The surface covered by this antibody Fv was a patch of strands and adjoining loops on a glycan-binding Y3-like domain-containing protein from Coprinopsis marcescibilis. All structures and changes in binding were computed, and none was measured.

Target sequence: MFKGTLTAVLTIAVLVANVSAQDWDVGCIDTGVSANCFDFIDSFCGSIGGITVRPLDNVARCFNLDSKVKCDFTAWFDTPGNSTKSAEPSVESCKQLLGIASKLCPMGGFGHITGERGFQYLVDPNLGSCGSDEANGNPS

Starting Fv: VH: EVQLQQSGPELVKPGASVKMSCKASGYTSTFSFANWVKQSHGKSLEWIGRINTLNGNTFYNQKFKGKATLTVDKSSRTAHMELRSLTSADSALYFCVRVFMTIGDRTAYWGQGTTVTVSS VL: DILLTQSPAILSVSPGERVSFSCRASQSVSSKLHWYQQRTNGSPRLVIKYASTLASGIPSRFSGSGSGTDFTLSINSVESEDIADYYCQQTYQNPLTFGGGTKLEIK

Predicted starting complex, target first:
């Protein structure tokens, strides 16, 4: 269970005189497979840019890490129950949150960037292949 | 308020299979882990495994691989557990446990349990 | 597997007394140890999470302490509704495991 402040990347610090802080909350999955899904974050977050998501709905992608392990990513719009207004996830928040989660959480993690209401992001490494009946890790 | 309703008691013969259900209501989040726990005579508790309710991915206690199969029906918000090749050792009370790992917190809700009795 | 050993098996106390439940892990579980209450014919409910954090809706007379291998659940002033079995659980390492339980009785 982790909280922190996201500070603006120094690579453009010449244009930004002040350190900017953006709060984040990350939870770690405490069961399952340990794997590094970091290299798929840009592909996932880029693929969901411009997609409109209904309240309490989600968009998901799967990436094969190797012959035994896959990485499942989900962005879901976890808004208060009576909202009817759809929204688009922030690609930047997706990348920032999942980057933090992948580094802090060996078995995957989830969370959000504070101030970006409603969207949460999940990275979940698992046994199996994308699109396989054995994606749940149950041996045959 | 989160409410979990499990399916009713099962009386089954050795060698049969049983499939029980756990339906969740009263919550706004679409993300939880549905865990299953066996409580045997003498009150011991054993974790069977869990399923991610967003993507259907499972992880089992090695002891229960091949015995238990976990699934989720997203449209009805119902988690299922199937136990196969039942023996008298499988007679127990089985709990569904929904773990909501909300930001900064962890909350677990337990169903009422499903009694499985394997009779000769 | 991480073995959780709870002691004693039975605690018998008078109403209003302070009581402590012990849970010892066979190896460090850091602070990823949780406490559950199970009343007769009831389902377990979370009382303490992460060793020392009170779960939502649990009276403040309950508290938890410890880290690593030695953990304690305490009830400041026992009430009749506290009659139950108490279990510790670790979520540090697969598989998740539970202690054998401690029964609280009140005279």
């Amino acid at each position: 269970m982790f909280k922190g402040t996201l500070t603006a990347v120094l690579t453009i610090a010449v244009l930004v005189a002040n350190v900017s802080a953006q709060d984040w909350d990350v939870g770690c999955i405490d069961t399952g497979v340990s794997a590094n899904c970091f290299d798929f974050i840009d592909s996932f977050c880029g693929s969901i840019g411009g997609i409109t998501v209904r309240p309490l709905d989600n968009v998901a992608r799967c990436f094969n890490l190797d012959s035994k392990v896959k990485c499942d990513f989900t962005a879901w719009f976890d808004t208060p129950g009576n909202s009817t207004k759809s929204a688009e996830p922030s690609v930047e928040s997706c990348k920032q949150l999942l980057g933090i989660a992948s580094k802090l959480c060996p078995m995957g993690g989830f969370g959000h960037i504070t101030g970006e209401r409603g969207f949460q992001y999940l990275v979940d490494p698992n046994l199996g292949s994308c699109g396989s009946d054995e994606a749940n890790g149950n041996p045959s | 308020e989160v409410q979990l309703q499990q399916s009713g008691p099962e009386l089954v013969k050795p060698g049969a299979s049983v499939k029980m259900s756990c339906k969740a209501s009263g919550y706004t989040s679409t993300f939880s882990f549905a865990n299953w726990v066996k409580q045997s005579h003498g009150k011991s508790l054993e974790w069977i495994g869990r399923i991610n309710t967003l993507n259907g991915n499972t992880f089992y206690n090695q002891k229960f691989k091949g015995k238990a199969t976990l699934t989720v029906d997203k449209s009805s918000r119902t988690a299922h557990m199937e136990l196969r090749s039942l023996t008298s050792a499988d007679s127990a009370l089985y709990f569904c446990v929904r773990v909501f790992m909300t930001i900064g917190d962890r909350t677990a809700y337990w169903g009422q349990g499903t009694t499985v009795t394997v009779s000769s | 597997d991480i073995l959780l050993t709870q002691s004693p098996a039975i605690l018998s106390v008078s109403p209003g007394e302070r009581v402590s439940f012990s849970c010892r892990a066979s190896q460090s579980v850091s602070s990823k140890l949780h406490w559950y209450q199970q009343r007769t014919n009831g389902s377990p409910r979370l009382v303490i999470k992460y060793a020392s954090t009170l779960a939502s809706g649990i009276p403040s007379r309950f508290s938890g302490s410890g880290s690593g291998t030695d953990f304690t659940l305490s009830i400041n002033s026992v009430e009749s509704e506290d009659i139950a079995d108490y279990y510790c659980q670790q979520t540090y390492q697969n598989p998740l495991t539970f202690g054998g339980g401690t029964k609280l009785e009140i005279k």

Numbering ran sequentially along each chain. Each variant was built on, and compared with, the best design so far, termed the template.

The first variant combined heavy-chain R50K (CDR-H2) and T102P (CDR-H3). R50 had hydrogen-bonded to target T31, including its backbone, while T102 had grazed target F110. With both mutations present, the predicted hold on the target loosened greatly. K50 still bonded to T31 but not its backbone, and P102 made no steady contact. The pose shifted, costing heavy-chain N52 and N55 their bonds to target D124. Lysine's more limited hydrogen bonding or proline's rigidity may have been responsible.

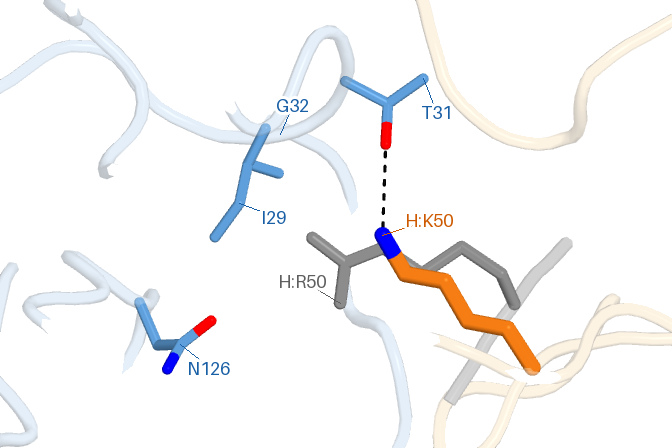
Heavy-chain R50K near target I29, T31, G32 and N126, with the old side chain gray, the new one orange and target residues blue. These views use one predicted model apiece and draw its polar contacts as dashes; the text follows the consensus of the predictions, so the two can differ.

Heavy-chain F59W and I103V replaced residues resting against target G32 and against target D25 and H112, respectively. The pair compromised predicted affinity. W59 added contact with target L127, and V103 exchanged H112 for V26. However, heavy-chain R50 and light-chain N94 lost their bonds to the target's T31–G32 backbone, as did heavy-chain N55 to target D124. The extra packing apparently did not offset these losses.

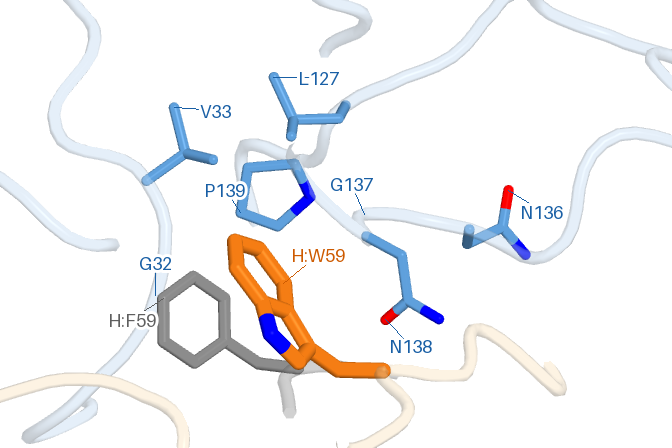
Heavy-chain F59W near target G32, V33 and L127.

Heavy-chain T28Y enlarged a CDR-H1 residue that had only brushed target L56 and D78. Better binding was predicted, and this variant became the template. The pose shifted, but Y28 made no steady contact in this model, so its contacts did not explain the gain.

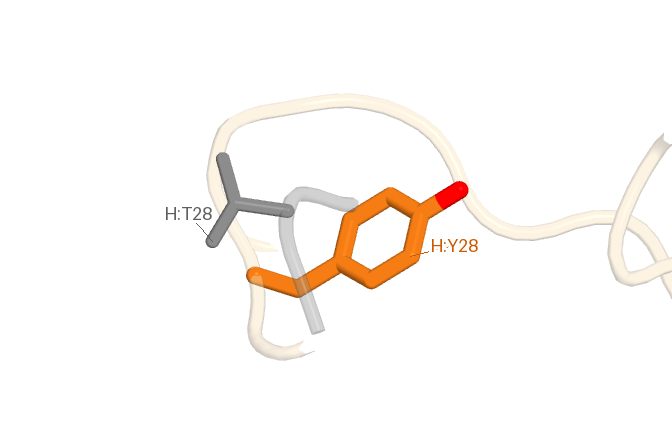
Heavy-chain T28Y, with no target residue close enough to be drawn.

Heavy-chain F31Y and M101L were introduced together. F31 had packed against target W76, F110 and L122, while M101 had contacted F110 and bonded through its backbone to target Q120. Modelled recognition of the target was better, and both mutations were carried forward. In a shifted pose, Y31 retained W76 and hydrogen-bonded to target N58 and the L56 backbone. L101 kept methionine's contacts and added W76. The pair plausibly supplied polar anchoring while keeping the aromatic patch covered.

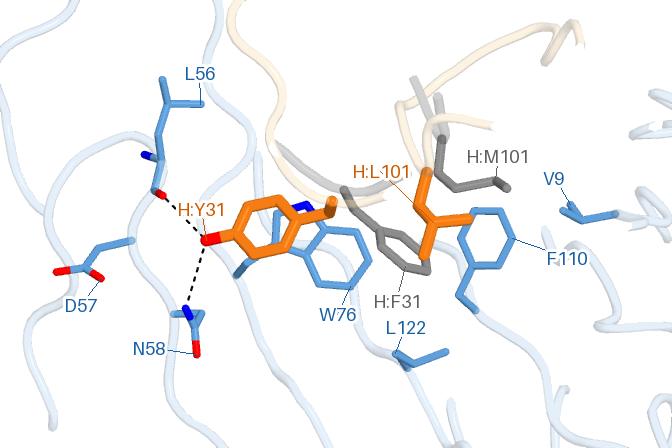
Heavy-chain F31Y and M101L near target L56, N58, W76, F110 and L122.

Heavy-chain N55M and R106L altered an asparagine bonded to target D124 and an arginine that, in this template, paired with target D25 and lay against F110. Computed binding deteriorated sharply. M55 packed against target D72, and L106 kept only F110. As the pose shifted, heavy-chain N52 and N57 also lost D124, although R50 gained a salt bridge to it. Nonpolar side chains were probably poor partners for these carboxylates.

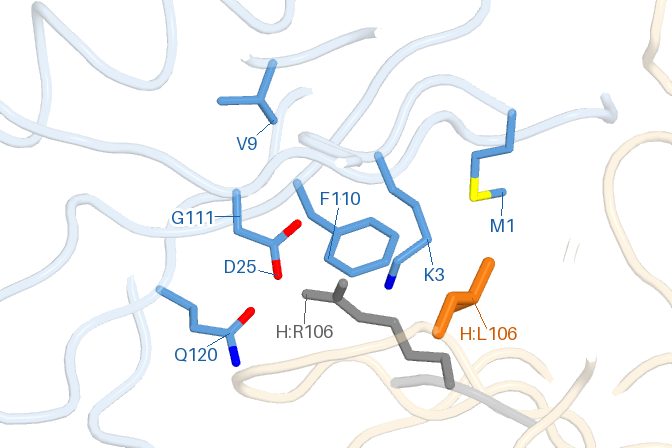
Heavy-chain R106L near target D25, F110 and Q120.

Heavy-chain F33W and N52T changed residues that had packed against target I29 and bonded to target D124, respectively. Predicted binding fell steeply, and the complex could not be modelled with confidence. Crowding by tryptophan or the shorter reach of threonine remained only possible explanations.

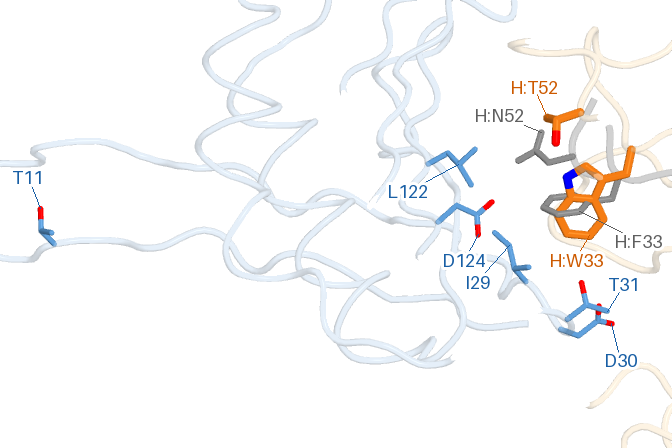
Heavy-chain F33W and N52T near target I29, T31, L122 and D124.

Heavy-chain V97E and V99G lay at the base of CDR-H3, where neither valine had steadily touched the target. With these mutations, the hold on the target was expected to loosen greatly. No reliable pose emerged. An added charge and a flexible glycine may have undermined the loop's support.

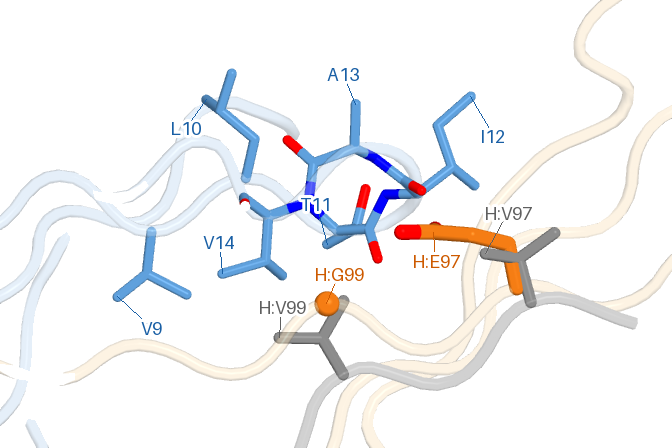
Heavy-chain V97E and V99G, overlaid on the template's pose, near target residues V9 to V14.

Heavy-chain F33G and L54I affected the side chains lying against target I29 and against target N58 and T74, respectively. The pair severely compromised predicted affinity. The Fv adopted a different pose, with G33 making no steady contact and I54 touching target W76 and bonding to N58 through its backbone. Removing the side chain that covered I29 was a plausible cause.

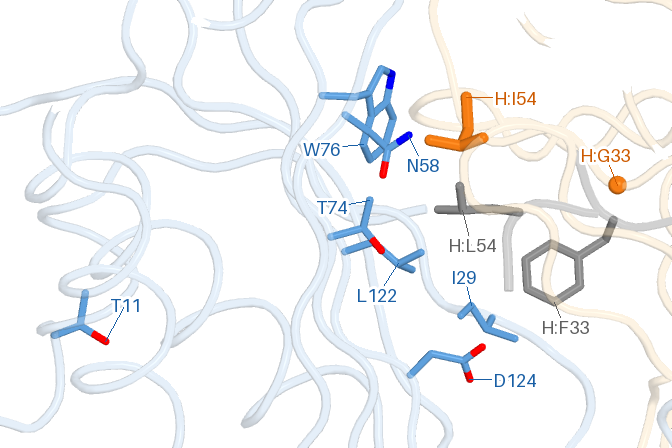
Heavy-chain F33G and L54I near target I29, N58, T74 and W76.

Heavy-chain Y28F was paired with A108L in CDR-H3. By this stage Y28 packed against target L56, T79 and P80, whereas A108 had no steady contact. The prediction was for much worse binding. F28 only grazed L56, and L108 stayed off the interface. The pose shifted, and heavy-chain Y31 and N52 lost their hydrogen bonds to the target, though R50 gained polar contacts. Either the missing hydroxyl or added bulk at 108 could have displaced the loops.

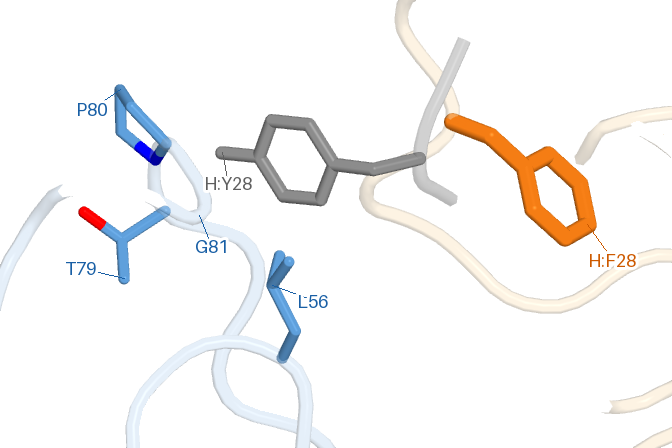
Heavy-chain Y28F near target L56, T79 and P80.

Heavy-chain F33I and T102S reduced a side chain packed against target I29 and another that skimmed target D78, F110 and Q120. Predicted recognition was better, and this variant became the template. The pose shifted, yet both residues kept the same partners, leaving the gain unexplained by contacts. Isoleucine may have fitted more snugly against I29, but neither mutation was tested alone.

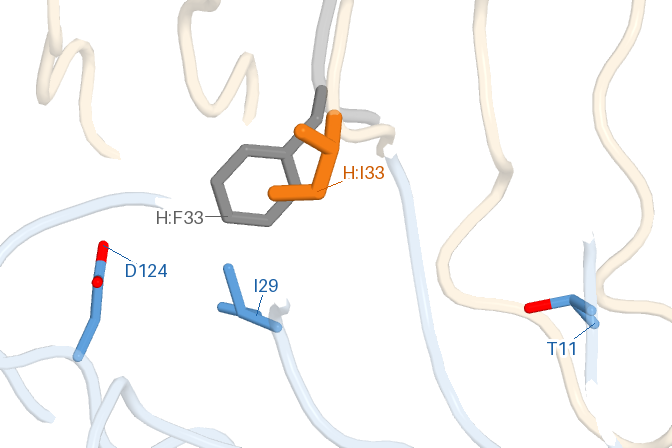
Heavy-chain F33I near target T11, I29 and D124.

Heavy-chain Y31D replaced the tyrosine that lay against target W76 and bonded to N58 and the L56 backbone. Modelled binding deteriorated. D31 made no steady contact, and in the shifted pose heavy-chain L101 lost its bond to target Q120, although S102 gained one to target D78. A short, charged side chain seemed unable to span the aromatic and polar partners.

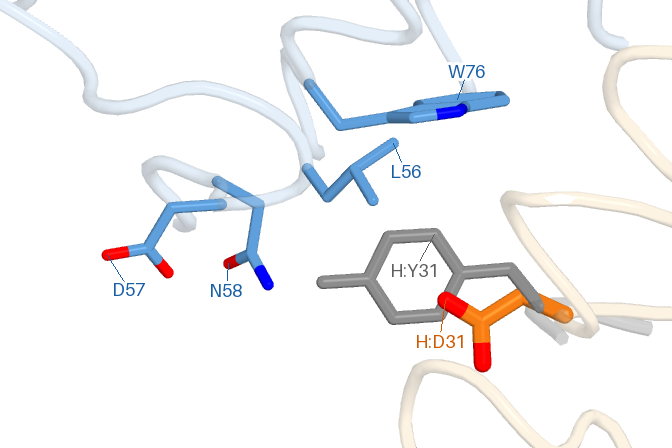
Heavy-chain Y31D near target L56, D57, N58 and W76.

Heavy-chain I33Y and L54T added hydroxyls at positions packed against target I29 and against target T74, W76 and L122, respectively. Predicted binding declined markedly. In a different pose, Y33 merely brushed target D124, and T54 contacted target N58. Both hydrophobic contact sites had been vacated, suggesting a poor match in size or polarity.

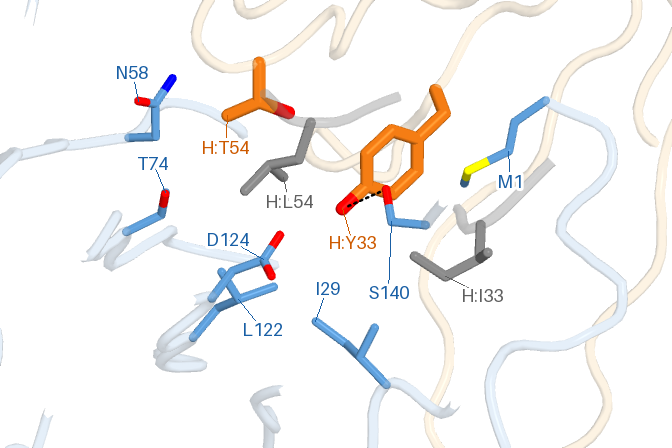
Heavy-chain I33Y and L54T near target I29, N58, T74, L122 and D124.

Heavy-chain Y31K and N35D placed charges in CDR-H1, where Y31 had engaged target L56, N58 and W76, and N35 had made no steady contact. With both present, the computed hold on the target loosened greatly. No dependable pose was obtained. Loss of the ring probably contributed, although D35 might also have disturbed the Fv itself.

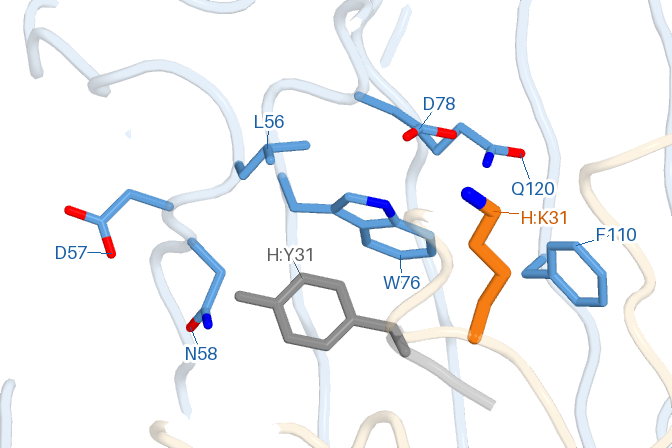
Heavy-chain Y31K, overlaid on the template's pose, near target L56, D57, N58 and W76.

Heavy-chain N52V and A108V changed a hydrogen-bond partner of target D124 and an alanine off the interface. The mutations strongly compromised predicted affinity. The pose shifted, V52 scarcely reached D124, and V108 made no steady contact. Valine's inability to bond to the carboxylate offered one explanation, and bulk at 108 another.

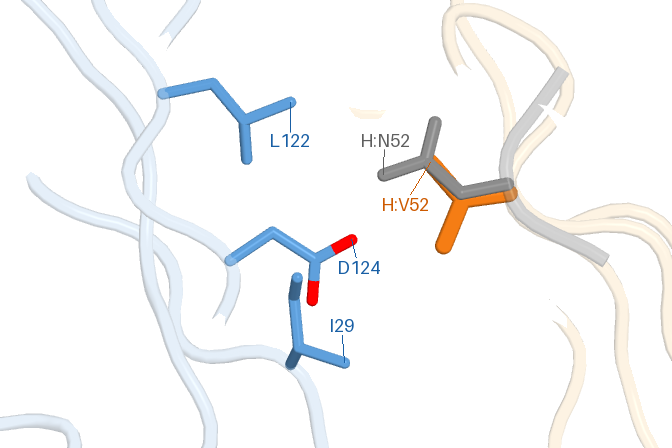
Heavy-chain N52V near target I29, L122 and D124.

Heavy-chain Y31F and L101P removed the hydroxyl from the ring engaging target L56, N58 and W76, and replaced the leucine that covered target W76 and F110 and bonded to Q120. Worse binding was predicted. In a shifted pose, F31 packed against target W76, F110 and L122 without hydrogen bonding. P101 kept its packing but lost the Q120 bond, consistent with proline's lack of a backbone NH. Hydrophobic contact alone appeared insufficient to replace these bonds.

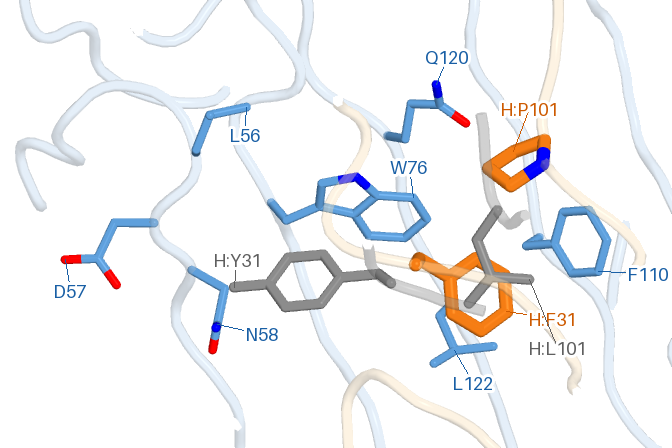
Heavy-chain Y31F and L101P near target L56, N58, W76, F110 and Q120.

The best design carried heavy-chain T28Y, F31Y, F33I, M101L and T102S. It had a confidently modelled interface and was predicted to bind far better than the starting Fv.

Final Fv: VH: EVQLQQSGPELVKPGASVKMSCKASGYYSTYSIANWVKQSHGKSLEWIGRINTLNGNTFYNQKFKGKATLTVDKSSRTAHMELRSLTSADSALYFCVRVFLSIGDRTAYWGQGTTVTVSS VL: DILLTQSPAILSVSPGERVSFSCRASQSVSSKLHWYQQRTNGSPRLVIKYASTLASGIPSRFSGSGSGTDFTLSINSVESEDIADYYCQQTYQNPLTFGGGTKLEIK

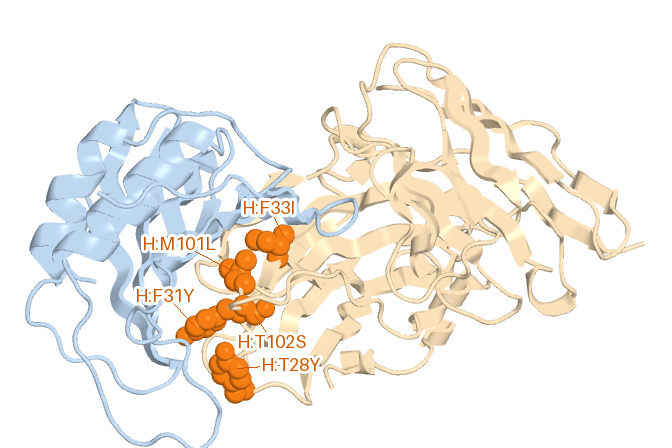
The final complex, with the target pale blue, the binder pale orange and side chains differing from the start shown as orange spheres.

Overall, the predictions favored hydrophobic packing bordered by hydrogen bonds, although paired mutations left most individual contributions uncertain. On the heavy chain, they favored tyrosine at 28 beside target L56 and P80, and tyrosine at 31 to contact W76 while bonding to N58 and the L56 backbone. Aliphatic side chains suited the nonpolar surface, with heavy-chain I33 against target I29, L54 against T74, W76 and L122, and L101 against W76 and F110.

The favored designs also retained polar partners for the target's acids: heavy-chain N52, N55 and N57 around D124, and R106 at D25. Heavy-chain R50 and light-chain N94 bonded to the target's T31–G32 loop, with heavy-chain W47 and F59 and light-chain L96 packed alongside. Heavy-chain changes to avoid, judging by the variants that contained them, were charge at 31, glycine or larger aromatics at 33, nonpolar replacements facing the acids, proline at 101 or 102, and altered size or charge at the CDR-H3 base.